# Mutations at the interface of an antibody Fv and a MafI family immunity protein

## The starting interface

The starting design was an antibody Fv modelled against a MafI family immunity protein from a viral metagenome. All structures, gains, losses and neutral effects described here were computed, not measured.

Target sequence: MKVTNTDLLKNRYKYSIDILEQNIVENHLDEKILLATQKLTPEFCVKYILDLDIEGGGEESYIFDVCYILGFQKHITEKELMDLIST

Starting design: VH: EVQLVQSGAEVKKPGESLKISCKGSGYGSILRSIGWVRQMPGKGLEWMGDIFLLLSDAYYSEKFKVQVTISADKSISTAYLQWSSLKASDTAMYYCARQYSPTRPELRYWGQGTLVTVSS VL: DIVMTQTPLSLSVTPGQPASISCRSSQSLLNNKGKNLLHWYLQKPGQSPQLLIYEASKRFEGVPDRFSGSGSGTDFTLKISRVEAEDVGVYYCMQSWTRPLTFGQGTKVEIK

The two are predicted to dock like this:
């Protein structure tokens, strides 16, 4: 199923995580739009959204820290995200 | 400082198995993807696939999907490239490279390469 | 798959002279954030490839300013303002717009 950024903006909380994962790379889905419109999982956020690396990331890279993600995704806890990035 | 250290050169016979490694260092290494690139003797670069270390999520180029297995051990920040049965046509230099993220997969830092020679 | 075509495939340059390498993609590499997902690599003799330019025009850290990238959409250029002996090797463009990531054929640059 093809999903675009326009589809995300029109359809809040519509798409399953599997569909979003099939489209984020291939259809260049925007991280801010995803966070603002869809219900994401902790794993999806860590894989595709979270950016804690300053090694050439530039100004836009560090925007998507844990606090930023939690501000949009109210069903996700800090513990869930931190447990995933801790080993 | 970002470093990728690959396992040493291999000389194998057709039909043998092989697993080569790529160990990363530096902060955030498990939050990154490692890509694998093949260079056949005298030829250009071919992207084989990558893996997001934290979740062990591998993606394969269709050309290589049946031929190799890409895996990881996040506890030691290591990615692996593995053949169950080598062919002479697998003779090549294999590079690992660190990608910024799954959505920004440009190959920023490269390992030193592992030469694999398969001959009967 | 996105096909990347480089020209020329071989280039002999007098030391101190400029060099220019073209890369053309079979589809636009411009994304919805205004970024061109095209990157340039150099593989010096006997070495691993190294990133020179990312996102068409951004120099990677440690890359001399004699290297510059330009272009948008489907047509991209790498320029070396004054070629030095250490710039010898094979230059590759690569797209990251979609998987599989694909490289151009390479351009061998040598000093004459």
């Amino acid at each position: 199923m093809k999903v675009t950024n326009t589809d995300l903006l029109k359809n809040r909380y519509k798409y399953s995580i599997d569909i979003l994962e099939q489209n984020i790379v291939e259809n260049h889905l925007d991280e801010k739009i995803l966070l603002a419109t869809q219900k994401l999982t902790p794993e999806f956020c860590v894989k595709y959204i979270l950016d804690l690396d300053i090694e050439g990331g530039g100004e836009e890279s560090y925007i998507f820290d844990v606090c930023y993600i939690l501000g949009f995704q109210k069903h996700i806890t800090e513990k869930e995200l931190m447990d995933l990035i801790s080993t | 400082e970002v470093q990728l250290v690959q396992s040493g050169a291999e000389v194998k016979k057709p039909g043998e198995s092989l697993k080569i490694s790529c160990k990363g260092s530096g902060y955030g290494s498990i939050l990154r993807s490692i890509g694998w690139v093949r260079q056949m003797p005298g030829k250009g670069l071919e992207w084989m696939g990558d893996i997001f270390l934290l979740l062990s999520d591998a993606y394969y180029s269709e050309k290589f999907k049946v031929q190799v297995t890409i895996s990881a051990d996040k506890s030691i920040s290591t990615a692996y490239l593995q053949w169950s049965s080598l062919k002479a046509s697998d003779t090549a230099m294999y590079y690992c490279a660190r990608q910024y993220s799954p959505t920004r997969p440009e190959l920023r830092y490269w390992g030193q390469g592992t030469l694999v020679t398969v001959s009967s | 798959d996105i096909v990347m075509t480089q020209t020329p495939l071989s280039l002999s340059v007098t030391p101190g002279q400029p060099a220019s390498i073209s890369c053309r993609s079979s589809q636009s590499l411009l994304n919805n954030k205004g970024k061109n997902l095209l990157h340039w690599y150099l593989q010096k003799p006997g070495q691993s490839p190294q990133l020179l330019i990312y996102e068409a025009s951004k120099r990677f850290e440690g890359v001399p300013d004699r290297f510059s990238g330009s272009g948008s959409g489907t047509d991209f250029t790498l320029k070396i303002s004054r070629v030095e002996a250490e710039d010898v090797g094979v230059y590759y463009c690569m797209q990251s717009w979609t998987r599989p990531l694909t490289f151009g054929q390479g351009t061998k640059v040598e000093i004459k």

Binder residues carry the prefix H: (heavy chain) or L: (light chain), and target residues carry none. Numbering is sequential along each chain.

In CDR-H2, H:Phe52, H:Leu54 and H:Leu55 covered a helical patch comprising Glu43, Val46, Lys47, Leu84 and Ile85. H:Arg32, H:Arg98 and H:Arg104 formed salt bridges with Asp53, Glu55 and Asp51 in an acidic loop, while the light chain met Glu26, His28 and Glu31. Each subsequent design was made from the running best.

## The helical patch and acidic loop

The first design combined H:R32Q, H:L55V and H:D57L. H:Arg32 had paired with Asp53, H:Leu55 had rested against Glu43 and Lys47, and H:Asp57 had paired with Lys47 near the like-charged Glu21. With these mutations, predicted engagement was far worse. No reliable pose emerged, although removing two salt bridges was a plausible cause.

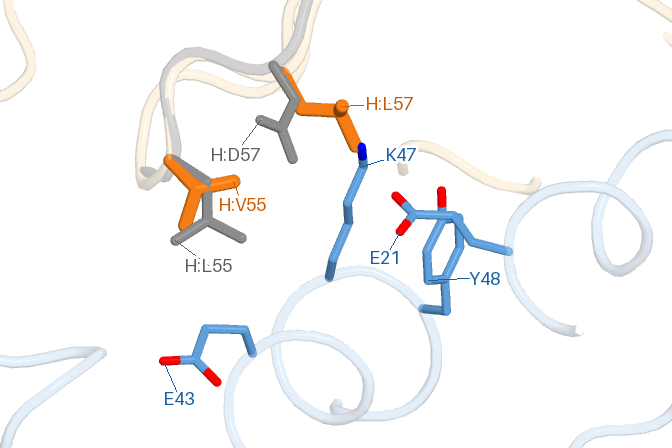
H:L55V and H:D57L overlaid on the earlier pose near Glu21, Glu43 and Lys47, with old side chains gray, new ones orange and target residues blue. The close-ups each come from a single predicted structure, whose polar contacts are dashed; only those that persist from model to model count as bonds in the text.

H:L55F alone replaced the leucine lying against Glu43 and Lys47. Against the running best, it was predicted to make a far better binder, and it was carried forward. Phenylalanine kept both contacts and added Val46, which H:Phe52 relinquished. The larger ring probably covered this patch's nonpolar surface more fully.

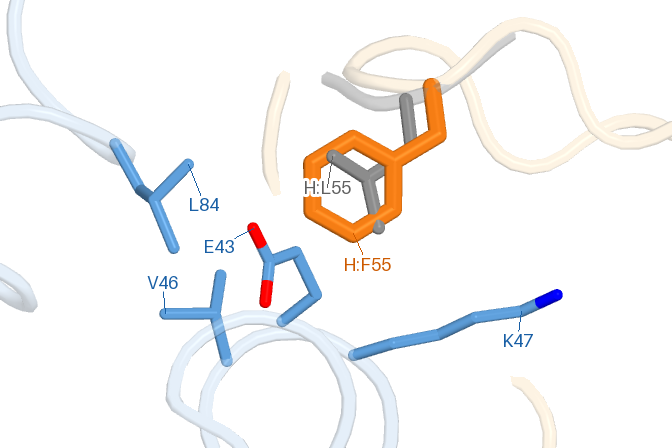
H:L55F beside Glu43, Val46, Lys47 and Leu84.

H:R32H changed an arginine that now paired with Glu55. The variant showed greatly reduced binding in the prediction. Histidine only grazed Ile54 and Glu55, suggesting that a shorter, mostly neutral side chain could not replace arginine at the acidic loop.

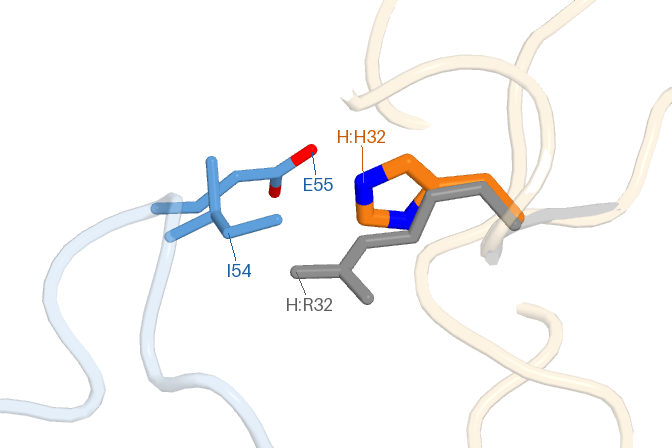
H:R32H near Ile54 and Glu55.

## The surface around Ile24 and His28

The next design combined H:Q99L, H:T103A and L:F60Y. Of the original residues, only H:Thr103 had a consistent target contact, with Ile24. This variant was expected to associate far less readily than the running best. It could not be placed reliably on the target, leaving the cause unresolved.

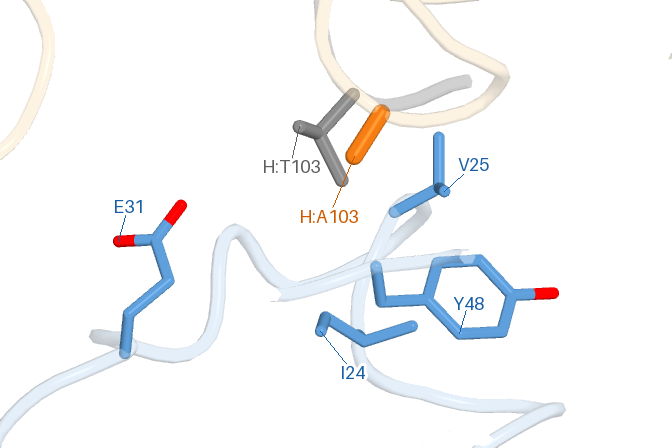
H:T103A with Ile24, Val25, Glu31 and Tyr48.

H:I30T, L:W97Y and L:T98S were introduced together. H:Ile30 had touched Thr87, L:Trp97 had lain against His28, and L:Thr98 had hydrogen-bonded to Glu26. Predicted affinity improved, and all three were retained. L:Tyr97 preserved the packing and backbone hydrogen bond with His28, while the other two contacts faded. Elsewhere, H:Arg32 gained a salt bridge with Asp53 and H:Phe55 reached Leu84. The Fv may have settled more favorably, but no single mutation could be credited.

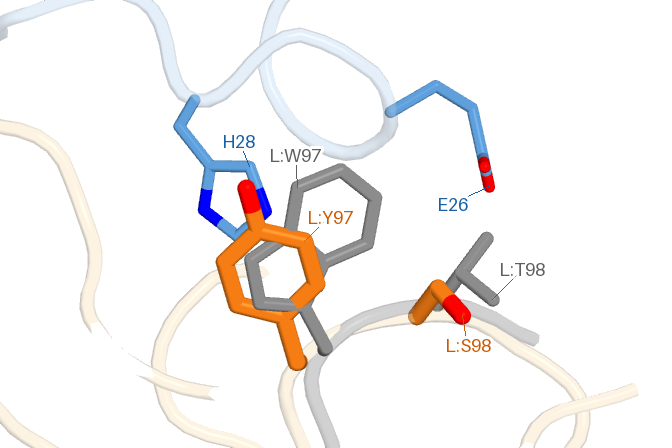
L:W97Y and L:T98S near Glu26 and His28.

## The heavy-chain loops and their neighbors

H:F55Y, L:Y54W and L:Y97G altered three aromatic residues. H:Phe55 had covered Glu43, Lys47 and Leu84, L:Tyr54 had brushed Gly57 and Gly58, and L:Tyr97 had rested on His28. With these in place, modelled engagement was far worse. H:Tyr55 hydrogen-bonded to the Glu43 backbone but packed only against Lys47, L:Trp54 remained peripheral, and L:Gly97 kept just its backbone bond. Lost packing at two sites probably contributed.

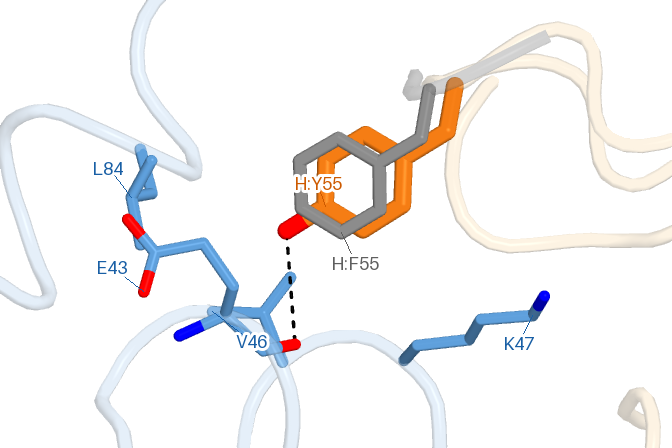
H:F55Y beside Glu43, Val46, Lys47 and Leu84.

Another design combined H:Y100K, H:S101R and L:L30E. H:Tyr100 had touched Glu55 and hydrogen-bonded to the backbone of Leu52 and Asp53, H:Ser101 had grazed Lys47, and L:Leu30 had made no lasting contact. Against the running best, binding was predicted to be about unchanged, and the mutations were not retained. H:Lys100 paired with Asp51 and Glu60, H:Arg101 paired with Glu31 and Asp51, and L:Glu30 remained unengaged. The loss of salt bridges from H:Arg32 to Asp53 and from H:Arg104 to Asp51 may have offset these gains.

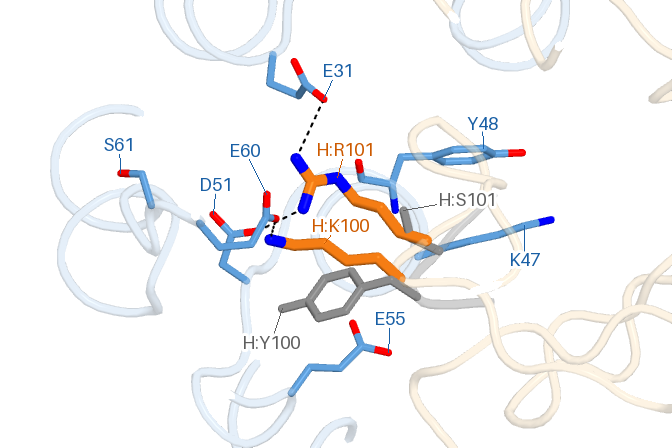
H:Y100K and H:S101R among Glu31, Asp51, Glu55 and Glu60.

H:F55S, H:P102A and H:Y109W changed the phenylalanine on the helical patch, a proline against Lys47 and Tyr48, and a tyrosine against Glu55. The variant showed much weaker computed binding. Alanine kept the proline's partners, but serine scarcely reached Lys47 and tryptophan only skimmed Glu55. This was consistent with a need for bulk at H:55, without isolating it.

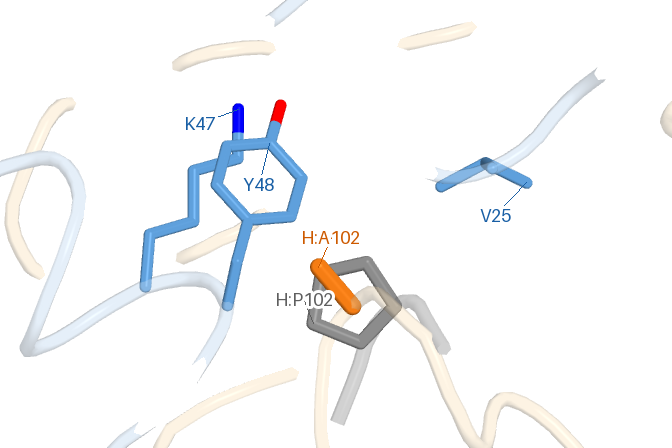
H:P102A near Val25, Lys47 and Tyr48.

H:L31Y, H:F52Q and L:Y97S followed. H:Leu31 had nestled against Leu52 and Ile85, H:Phe52 against Lys47, and L:Tyr97 against His28. The variant was predicted to associate far less readily. No dependable pose was available to explain this, though disturbing three packing sites at once may have been responsible.

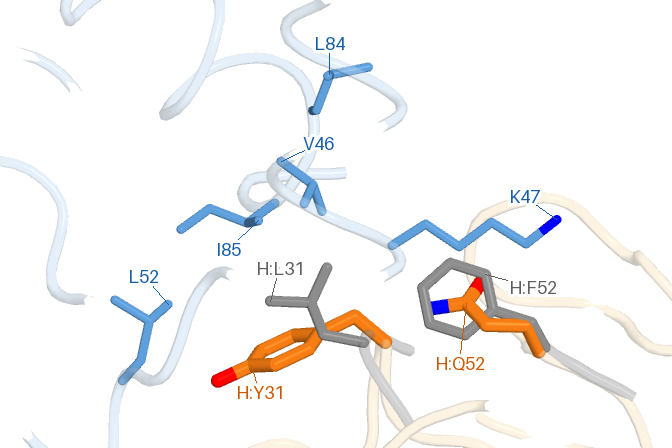
H:L31Y and H:F52Q with Val46, Lys47, Leu52 and Ile85.

H:T103I replaced the threonine touching Ile24. Predicted affinity held roughly steady, and the running best was kept. Isoleucine reached Glu31 and Tyr48 as well as Ile24, but the additional contacts brought no evident benefit.

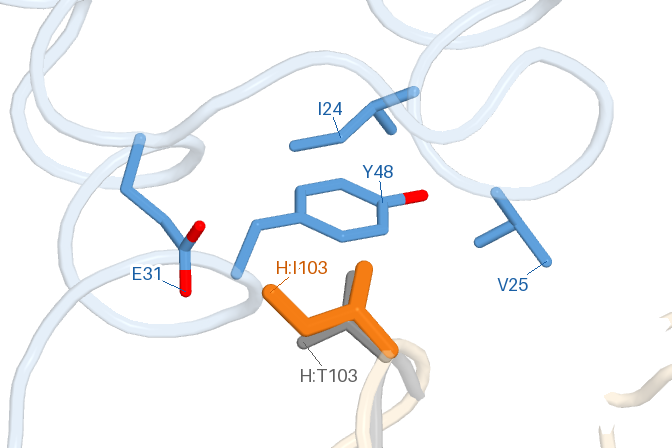
H:T103I beside Ile24, Glu31 and Tyr48.

## CDR-H3, CDR-L1 and the acidic surface

H:Y100T, L:N32Y and L:K33Y were tested together. H:Tyr100 had held the acidic loop's backbone, L:Asn32 had hydrogen-bonded to the His28 backbone, and L:Lys33 had touched Asp30 and paired with Glu31. With these mutations, predicted engagement was far worse. H:Thr100 hardly reached the loop, L:Tyr32 lay against Asn5, and L:Tyr33 hydrogen-bonded to Asp30. These contacts apparently did not compensate for the lost backbone bonds and salt bridge.

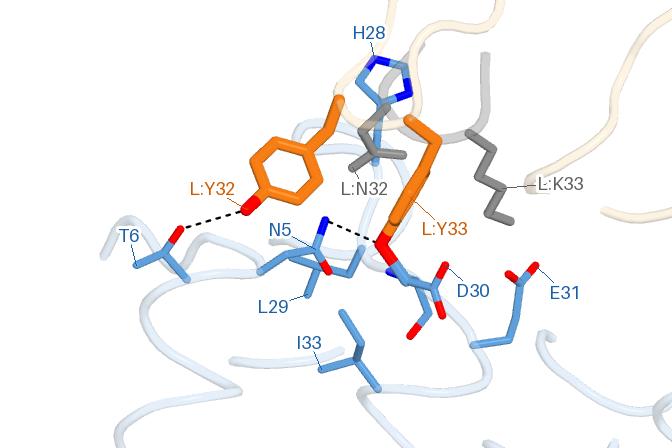
L:N32Y and L:K33Y near Asn5, His28, Asp30 and Glu31.

H:Y100K and H:S101R were then combined with L:K33Q. They replaced the tyrosine on the acidic loop, the serine near Lys47 and the lysine paired with Glu31. Against the running best, the set was predicted to make a better binder, and all three were carried forward.

H:Lys100 paired with Asp51 and hydrogen-bonded to the backbone of Asp53 and Ser61. H:Arg101 bridged Glu31 and Asp51 while lying against Ile49, and L:Gln33 hydrogen-bonded to Asp30. Because the same heavy-chain pair had been neutral alongside L:L30E, the light-chain context evidently mattered. Glutamine may have eased competition with H:Arg101 for Glu31, or the earlier glutamate may have been unfavorable near an acidic target.

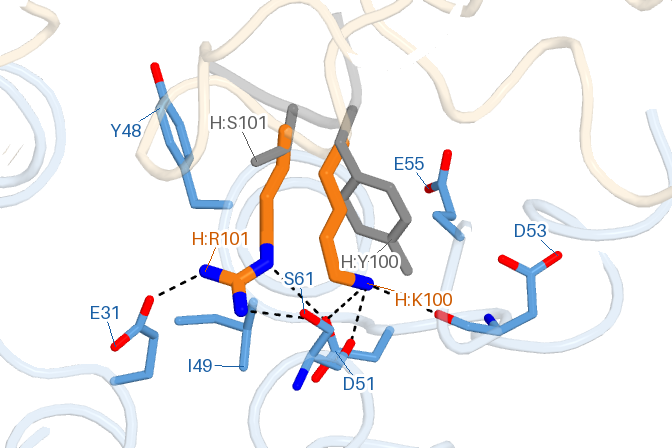
H:Y100K and H:S101R among Glu31, Ile49, Asp51, Asp53 and Ser61.

H:R32K was next combined with the reversions H:F55L and H:K100Y. H:Arg32 had paired with both Asp53 and Glu55, H:Phe55 had covered Glu43 and Lys47, and H:Lys100 had paired with Asp51. The variant showed sharply reduced binding in the model. H:Lys32 kept only Asp53, H:Leu55 retained both partners, and H:Tyr100 hydrogen-bonded to Glu60, while H:Arg101 lost Glu31 and Ile49. A thinner charge network and the smaller side chain at H:55 probably both contributed.

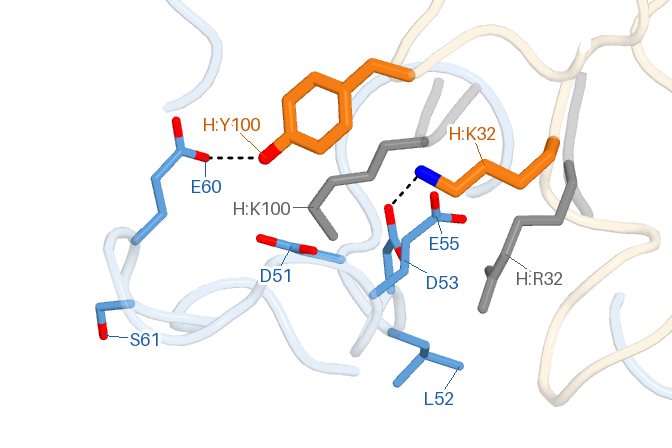
H:K100Y and H:R32K near Asp51, Asp53, Glu55 and Glu60.

H:K100Y was also tested with L:F60H and L:Y97M. H:Lys100 had engaged the acidic loop, L:Phe60 had by now settled against Glu55 and Gly56, and L:Tyr97 had covered His28. This design was expected to associate far less readily. H:Tyr100 offered Asp51 a hydrogen bond instead of a salt bridge, L:His60 made no stable contact, and L:Met97 preserved the His28 contacts. The contacts thus pointed to a loss at the acidic loop.

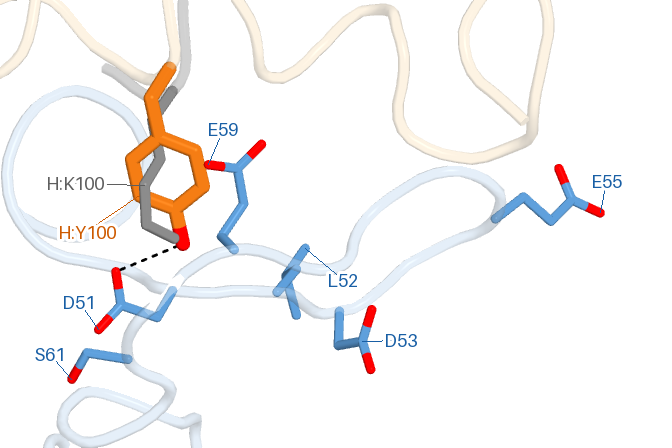
H:K100Y beside Asp51, Asp53, Glu55 and Ser61.

H:R101S alone removed the arginine contacting Glu31, Asp51 and Ile49. Predicted affinity declined. Serine merely brushed Lys47, and H:Lys100 gained a salt bridge with Glu60 but lost its bonds to the target backbone. This isolated a contribution from arginine, which probably both linked two carboxylates and helped position its neighbor.

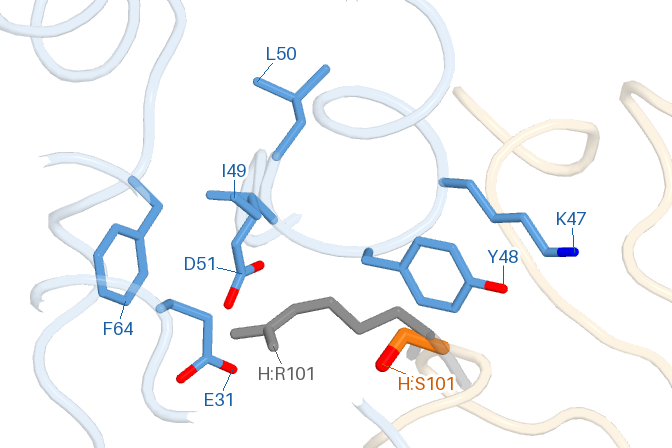
H:R101S among Glu31, Lys47, Ile49 and Asp51.

L:Q33H replaced the glutamine hydrogen-bonded to Asp30. With it in place, modelled engagement was worse than for the running best. Histidine still touched Asp30 but hydrogen-bonded instead to Asn5 and the His28 backbone. H:Arg32 and H:Lys100 also lost some contacts, so the change may have shifted the fit at the acidic loop.

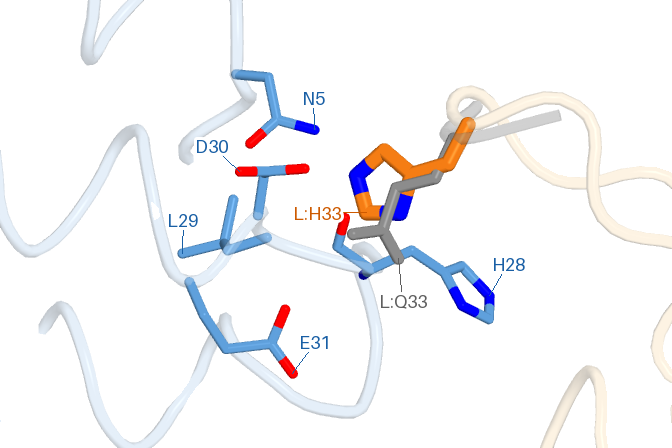
L:Q33H near Asn5, His28 and Asp30.

## The interface as a whole

The overall best design carried H:I30T, H:L55F, H:Y100K, H:S101R, L:K33Q, L:W97Y and L:T98S. It was predicted to bind far better than the starting design, with a confidently modelled interface.

Final design: VH: EVQLVQSGAEVKKPGESLKISCKGSGYGSTLRSIGWVRQMPGKGLEWMGDIFLLFSDAYYSEKFKVQVTISADKSISTAYLQWSSLKASDTAMYYCARQKRPTRPELRYWGQGTLVTVSS VL: DIVMTQTPLSLSVTPGQPASISCRSSQSLLNNQGKNLLHWYLQKPGQSPQLLIYEASKRFEGVPDRFSGSGSGTDFTLKISRVEAEDVGVYYCMQSYSRPLTFGQGTKVEIK

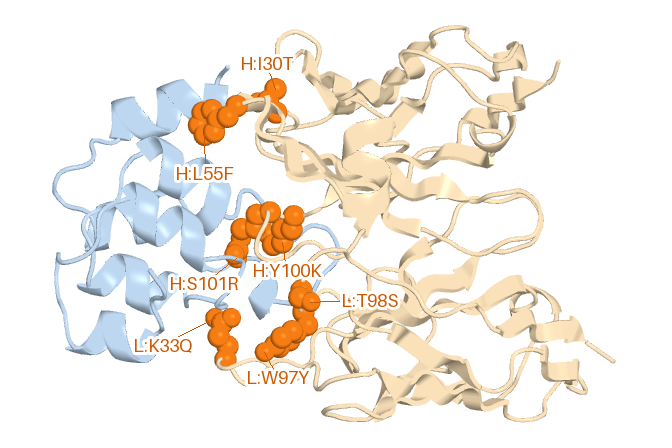
The final complex, with the target pale blue, the binder pale orange and side chains differing from the start as orange spheres.

At the helical patch, the predictions favored nonpolar packing, with phenylalanine at H:55 alongside H:Leu31, H:Phe52 and H:Leu54. At the acidic surface, they favored long, positively charged side chains. Single mutations supported arginine at H:32 and H:101, whereas lysine at H:100 was supported only in combinations and H:Arg98 was never varied. On the light chain, they favored glutamine over histidine at L:33, facing Asp30, and accommodated tyrosine at L:97 against His28.

The predictions argued against shortening or neutralizing the arginines at H:32 and H:101. Combinations that made H:55 smaller or more polar, or stripped the bulk from L:97, also fared poorly. Extra contacts alone were insufficient, as isoleucine at H:103 showed, and added positive charge appeared to help only when compatible with the surrounding interactions.